# Exploring the interface between a helical minibinder and Prp

The starting design was a 79-residue, three-helix minibinder set against the ribosomal processing cysteine protease Prp.

Target sequence: MIQIKVNNYSVEVSGHAGYMPRGSDIVCAGVSALYQTLKESAKELTDGEYKTSSEEGYGRIWPIGEVSDEYKLLVSSFLIGANGIADSYPDYVKVITD

Starting binder sequence: SEEEEEEEERAIAEALIGNFEALLEILKARAEKKPTQVVLDFMKIVQDLIRRLKEGEDLEEVVDSYLKRLSELFKKARS

Binder helix 1 ran along the target from Tyr89, past Gly81 and Ser77, to Leu45. Helix 3 followed the stretch from target Ser24 to Glu44, while helix 2 contributed Phe42 near target Ser41 and Leu45.

All structures and binding outcomes here were computed, not measured. Each variant was compared with the parent sequence, meaning the best design up to that point. Replacements always refer to the binder.

## 1. Ala15→Thr

Ala15→Thr was predicted to be neutral. Alanine had rested against target Gly81, Gly84 and Ile85. Threonine stayed on the glycines but lost Ile85, and contacts elsewhere shifted both ways. Glycines let a partner helix come close, and this spot apparently tolerated a little extra bulk without rewarding it.

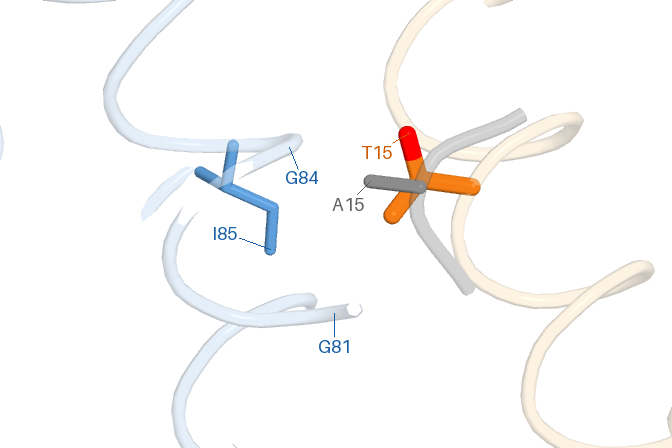
Ala15→Thr near target Gly81, Gly84 and Ile85, with the old side chain gray, the new one orange and target residues blue. Dashes in these pictures mark polar contacts in a single prediction; the discussion ignores those that don't recur across predictions.

## 2. Leu23→Val

With Leu23→Val, the design was less likely to bind, by the model. Leucine had only grazed target Thr37, Leu74 and Ser77. Valine settled against Thr37, while binder Arg30 switched its salt bridge from target Glu70 to Asp47. These contacts do not clearly explain the loss, though a shorter, β-branched residue may fit this helical position less well.

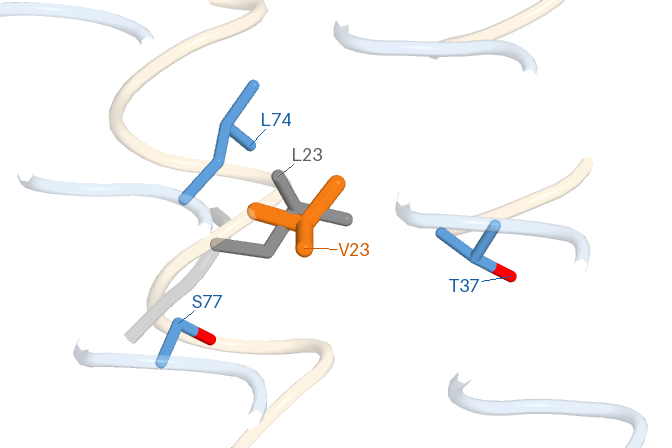
Leu23→Val beside target Thr37, Leu74 and Ser77.

## 3. Glu60→Asn

The prediction for Glu60→Asn was neutral. Glutamate had hydrogen-bonded to target Ser24 and the Asp25 backbone and leaned on Ile26. The shorter asparagine hardly reached the target, suggesting that those bonds were worth little, as is common where water competes for polar groups.

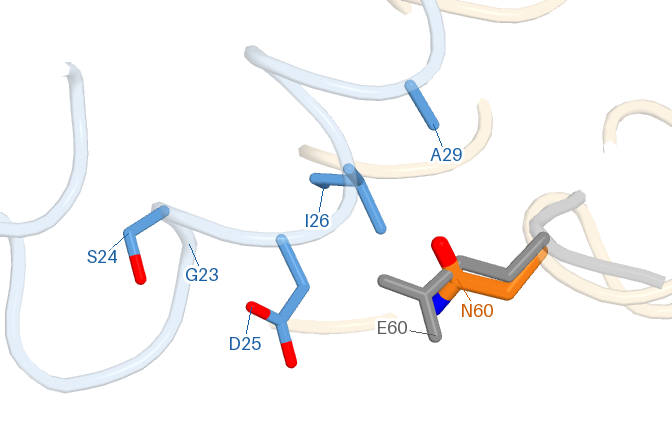
Glu60→Asn near target Ser24, Asp25 and Ile26.

## 4. Glu60→Gln

Glu60→Gln left the modelled likelihood of binding about the same. Glutamine, similar in length but uncharged, still touched target Ser24 without glutamate's hydrogen bonds. Neither the charge nor those bonds appeared essential.

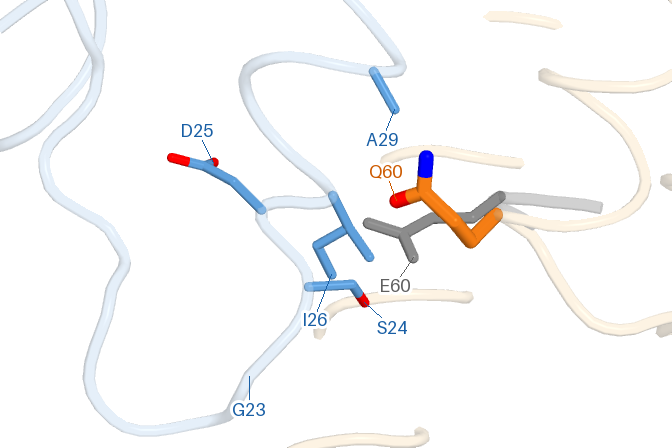
Glu60→Gln near target Ser24, Asp25 and Ile26.

## 5. Leu16→Tyr, Leu70→Ile and Phe74→Tyr

Together, Leu16→Tyr, Leu70→Ile and Phe74→Tyr were predicted to be strongly deleterious. Tyr16 kept leucine's contacts with target Gly30 and Leu34 and added hydrogen bonds to the Ala29 and Gly30 backbone. Ile70 lost target Glu40, while Tyr74 stayed against Glu40 and Glu44.

Binder Ala15, Phe42 and Leu67 also lost contacts. A large ring at position 16 may have wedged the helices apart, but no replacement was tested alone.

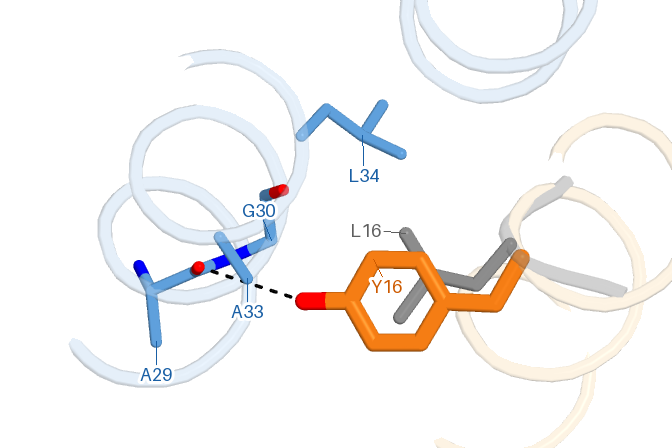
Leu16→Tyr among target Ala29, Gly30, Ala33 and Leu34.

## 6. Ala22→Ile

The model found Ala22→Ile neutral. Both residues lay against target Ser77, so the larger hydrophobic side chain seemed to find no additional surface worth covering.

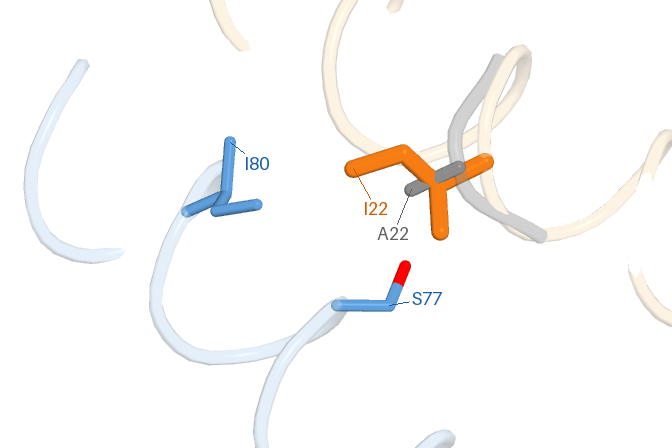
Ala22→Ile beside target Ser77 and Ile80.

## 7. Arg78→Pro

Predicted binding changed little with Arg78→Pro. Arginine had sat near the like charge of target Lys43, whereas proline made no lasting contact. Any relief of repulsion may have been small, or offset by the loss of binder Arg30's salt bridge to target Glu70.

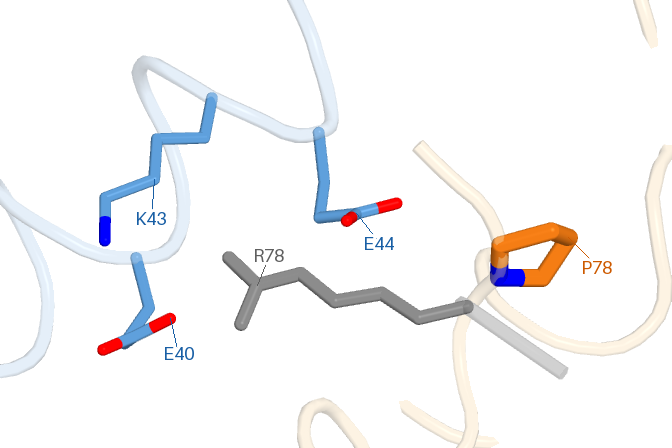
Arg78→Pro near target Glu40, Lys43 and Glu44.

## 8. Ala22→Phe, Phe42→Glu and Glu60→Asp

The combination of Ala22→Phe, Phe42→Glu and Glu60→Asp was predicted to be neutral. Phe22 reached beyond target Ser77 to Leu73 and Ile80. Glu42 exchanged packing against target Ser41 and Leu45 for a hydrogen bond to Ser41, and Asp60 retained only the bond to target Ser24. Gains and losses may have cancelled.

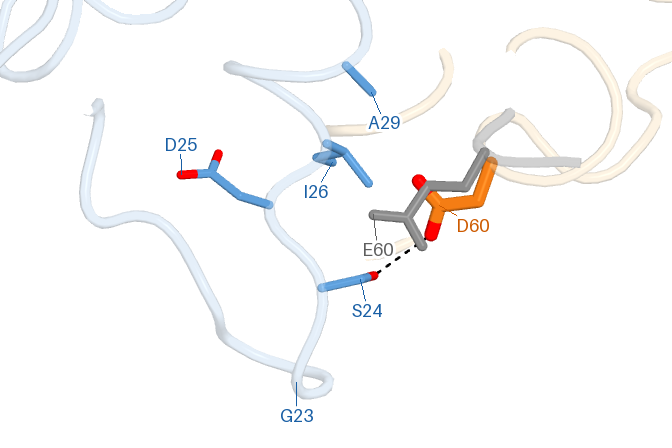
Glu60→Asp near target Ser24, Asp25 and Ile26.

## 9. Asn19→Ser

Asn19→Ser made the design more likely to bind, by the model. Asparagine had touched target Leu34 and hydrogen-bonded to both the side chain and backbone of Ser77. Serine kept just a bond to that backbone, and binder Ala15 lost contact with target Gly81.

The contacts alone do not explain the gain. Plausibly, a small hydroxyl-bearing residue fitted this close approach more comfortably than an amide. Ser19 was carried into the parent sequence.

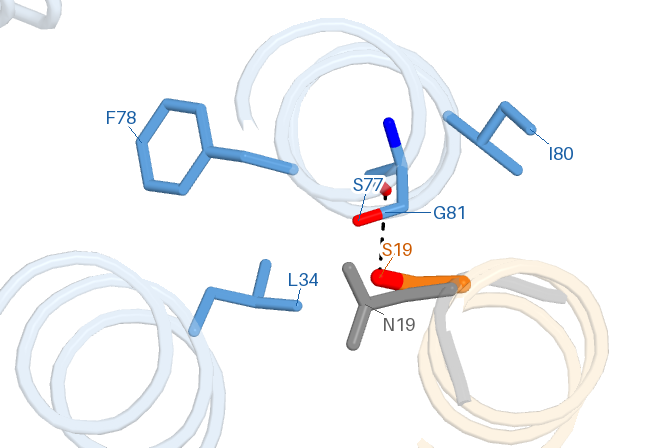
Asn19→Ser beside target Leu34, Ser77, Ile80 and Gly81.

## 10. Phe20→Trp, Leu23→Tyr and Val39→Ser

A variant carrying Phe20→Trp, Leu23→Tyr and Val39→Ser was far less likely to bind, by the model. Trp20 covered target Ala33 and Leu34 as well as Thr37. Tyr23 pressed against target Thr37, Leu74 and Ser77, which leucine had only brushed. Position 39 remained marginal to target Leu45.

Enlarging neighbouring side chains may have overfilled the interface, although the serine could also have weakened the binder's own packing.

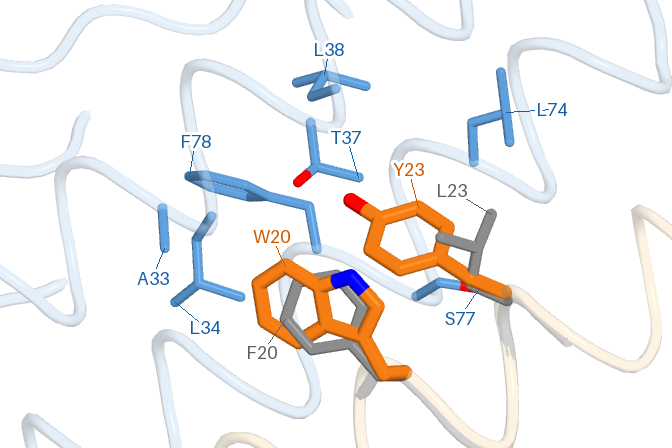
Leu23→Tyr and Phe20→Trp near target Ala33, Leu34, Thr37, Leu74 and Ser77.

## 11. Glu6→Lys, Glu8→Met and Gly18→Pro

Glu6→Lys, Glu8→Met and Gly18→Pro were jointly predicted to be beneficial. Position 6 had no stable target contact before or after. Glu8 had hydrogen-bonded to target Tyr19 and Tyr89, whereas methionine nestled among Gly23, Ile26, Val27, Tyr89 and Tyr92. Pro18 rested on target Ile80, which glycine had scarcely reached.

A flexible, nonpolar side chain suits such an aliphatic and aromatic pocket, making Met8 a plausible contributor, though its effect was not isolated. All three replacements entered the parent sequence.

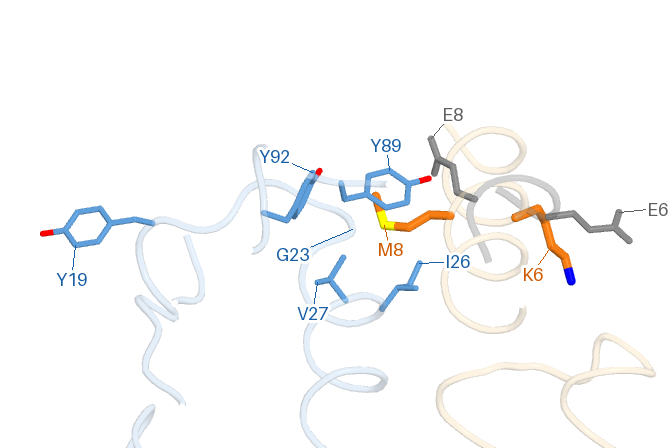
Glu8→Met and Glu6→Lys, with target Tyr19, Gly23, Ile26, Val27, Tyr89 and Tyr92.

## 12. Ala22→Lys

Ala22→Lys had a neutral predicted effect. Lysine kept alanine's contact with target Ser77 and extended to Ile80. With isoleucine and phenylalanine also accommodated, position 22 looked like a permissive edge site.

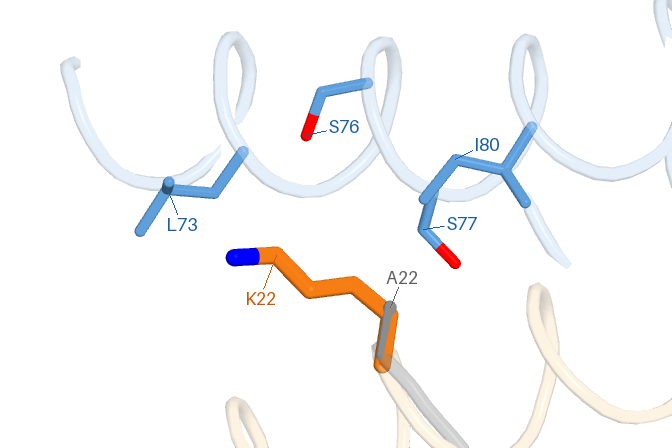
Ala22→Lys near target Leu73, Ser77 and Ile80.

## 13. Phe74→Met

After Phe74→Met, the design was about as likely to bind, by the model. Methionine lay against target Glu40 and Glu44 as phenylalanine had, so covering their side chains apparently required no aromatic ring.

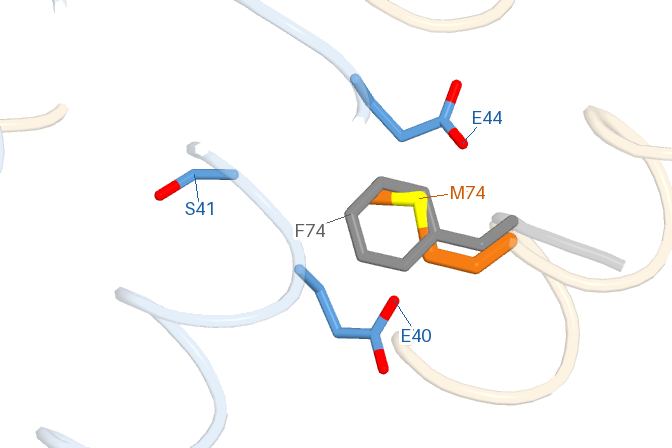
Phe74→Met beside target Glu40, Ser41 and Glu44.

## 14. Leu59→Phe

Leu59→Phe also came out neutral in the prediction. Either side chain offered a nonpolar surface to target Ile26. Binder Met8, Glu60 and Val63 lost contacts while Leu70 gained, suggesting a minor readjustment around the ring.

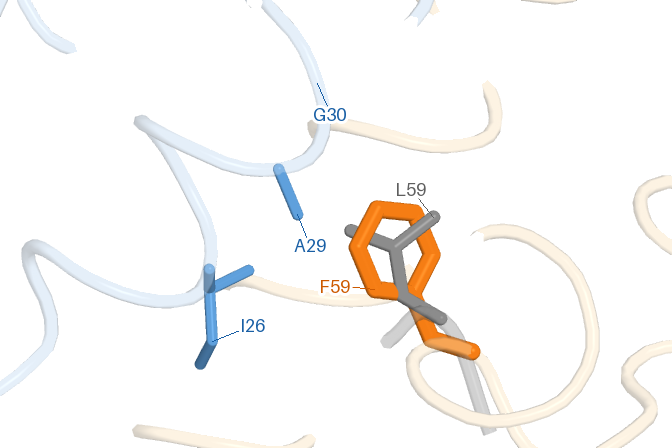
Leu59→Phe near target Ile26, Ala29 and Gly30.

## 15. Ile12→Val, Val38→Met and Leu67→Ile

Combining Ile12→Val, Val38→Met and Leu67→Ile was predicted to be neutral. Val12 held target Ile26 and Ile85, exchanging Tyr89 for Val27. Met38 reached target Glu44 and Leu45, where valine had made no steady contact, and Ile67 stayed on target Ser32 and Gln36. Each replacement preserved nonpolar character, which may explain the tolerance.

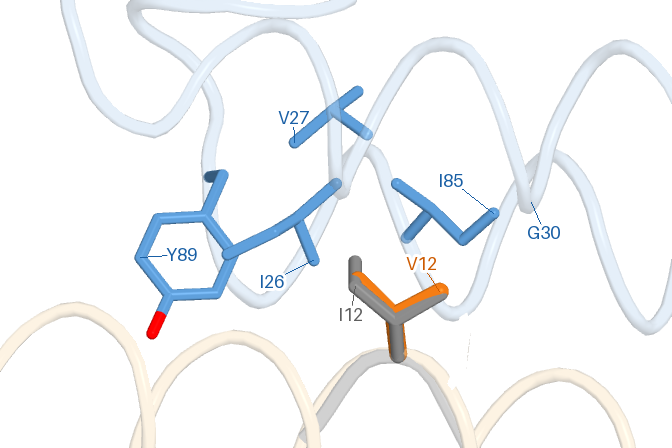
Ile12→Val among target Ile26, Val27, Ile85 and Tyr89.

## 16. Val38→Met

On its own, Val38→Met was neutral by the model. Methionine again bridged the gap to target Glu44 and Leu45, so this added contact seemed unimportant. The result also argued against its having masked a loss in the previous variant.

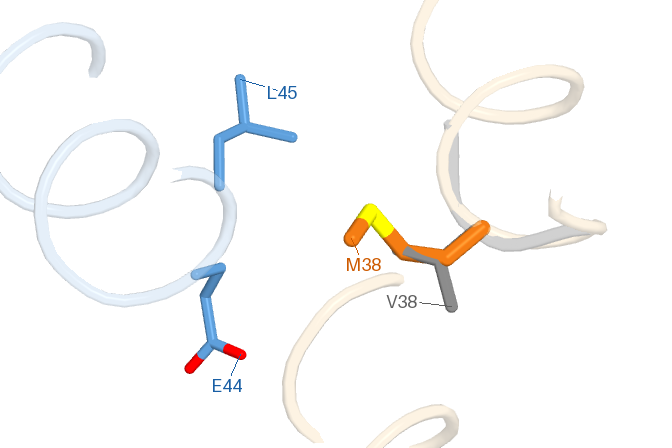
Val38→Met beside target Glu44 and Leu45.

## 17. Met8→Lys, Phe20→Val and Val38→Arg

The set Met8→Lys, Phe20→Val and Val38→Arg was predicted to be deleterious. Lys8 kept target Tyr89 but left the rest of methionine's pocket. Val20 lost phenylalanine's hold on target Ala33, Leu34 and Thr37, while Arg38 gained a salt bridge to target Glu44. That ion pair probably could not repay the lost hydrophobic packing, though the costs at positions 8 and 20 could not be separated.

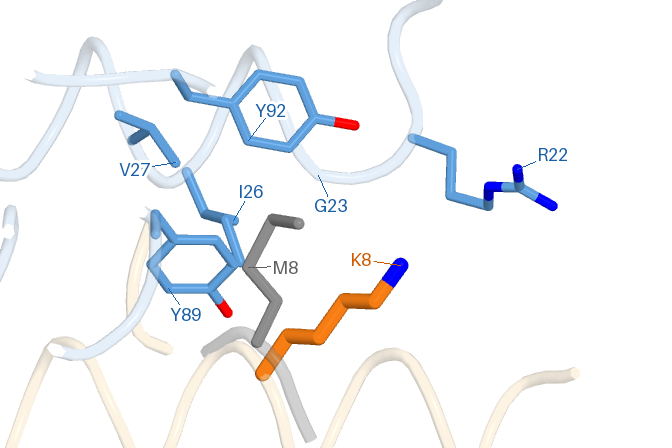
Met8→Lys near target Ile26, Val27, Tyr89 and Tyr92.

## 18. Ser19→Glu, Val38→Asn and Leu59→Asp

With Ser19→Glu, Val38→Asn and Leu59→Asp, binding was much less likely, by the model. Glu19 still hydrogen-bonded to target Ser77 and touched Ile80, but now also pushed against Leu34, Phe78 and Gly81. Asn38 gained a hydrogen bond to target Glu44, and Asp59 largely gave up leucine's contact with target Ile26.

Burying a carboxylate among nonpolar groups is costly, and a crowded position 19 would fit the earlier preference for serine. Asp59 could equally have contributed.

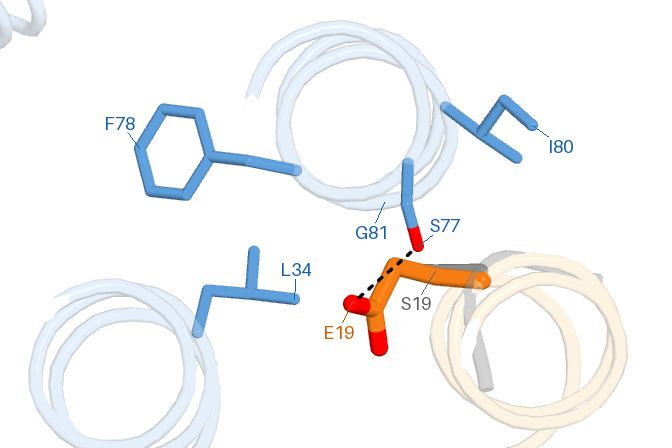
Ser19→Glu among target Leu34, Ser77, Phe78, Ile80 and Gly81.

## 19. Met8→Phe, Glu9→Thr and Leu27→Phe

Met8→Phe, Glu9→Thr and Leu27→Phe were together predicted to be neutral. Phe8 occupied methionine's pocket and also touched target Arg22, while Thr9 mostly withdrew from target Ile26. Phe27 met target Ser41, Leu45 and Leu74, where leucine had only skimmed Leu45. The pocket at position 8 thus appeared to accept another large hydrophobic residue.

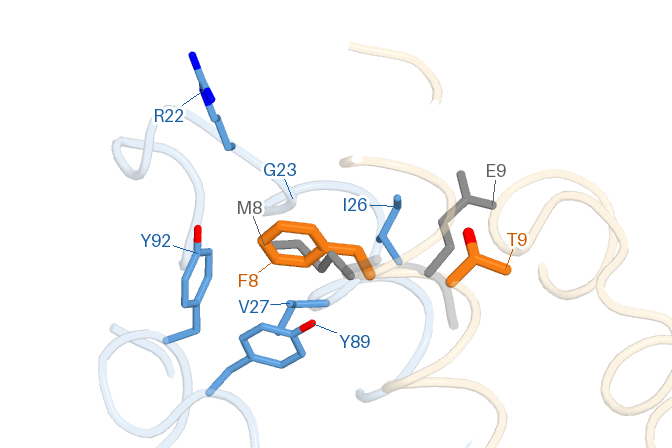
Met8→Phe and Glu9→Thr near target Arg22, Ile26, Val27, Tyr89 and Tyr92.

## The final design and what Prp favors

The best design was variant 11, carrying Glu6→Lys, Glu8→Met, Gly18→Pro and Asn19→Ser. By the model, it was far more likely to bind than the starting design, and its interface was predicted with confidence.

Final binder sequence: SEEEEKEMERAIAEALIPSFEALLEILKARAEKKPTQVVLDFMKIVQDLIRRLKEGEDLEEVVDSYLKRLSELFKKARS

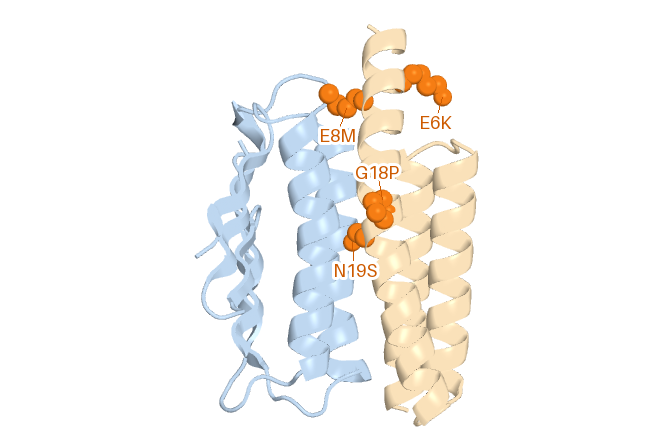
The final complex, with the target pale blue, the binder pale orange and side chains that differ from the start as orange spheres.

The predictions favored a closely fitted, mostly nonpolar face on binder helix 1. Position 8 suited methionine or phenylalanine in the pocket by target Ile26, Val27, Tyr89 and Tyr92, with isoleucine or valine at 12 and a small residue at 15. Leu16 and Phe20 covered target Gly30, Ala33, Leu34 and Thr37, and Pro18 met target Ile80. The clearest individual preferences were serine over asparagine at 19, against target Ser77, and leucine over valine at 23.

Helix 3 supplied supporting contacts through binder Leu59, Val63, Tyr66, Leu67, Leu70 and Phe74, with other nonpolar residues tolerated at 59, 67 and 74. Binder positions 22, 38, 60 and 78 offered little predicted gain.

The predictions argued against bulkier aromatics at binder positions 16, 20 and 23, a much smaller residue at 20, and charges at 8, 19 or 59, although these warnings all came from combined replacements. Overall, they favored side chains matched to the size and polarity of each site over those that simply added contacts or hydrogen bonds.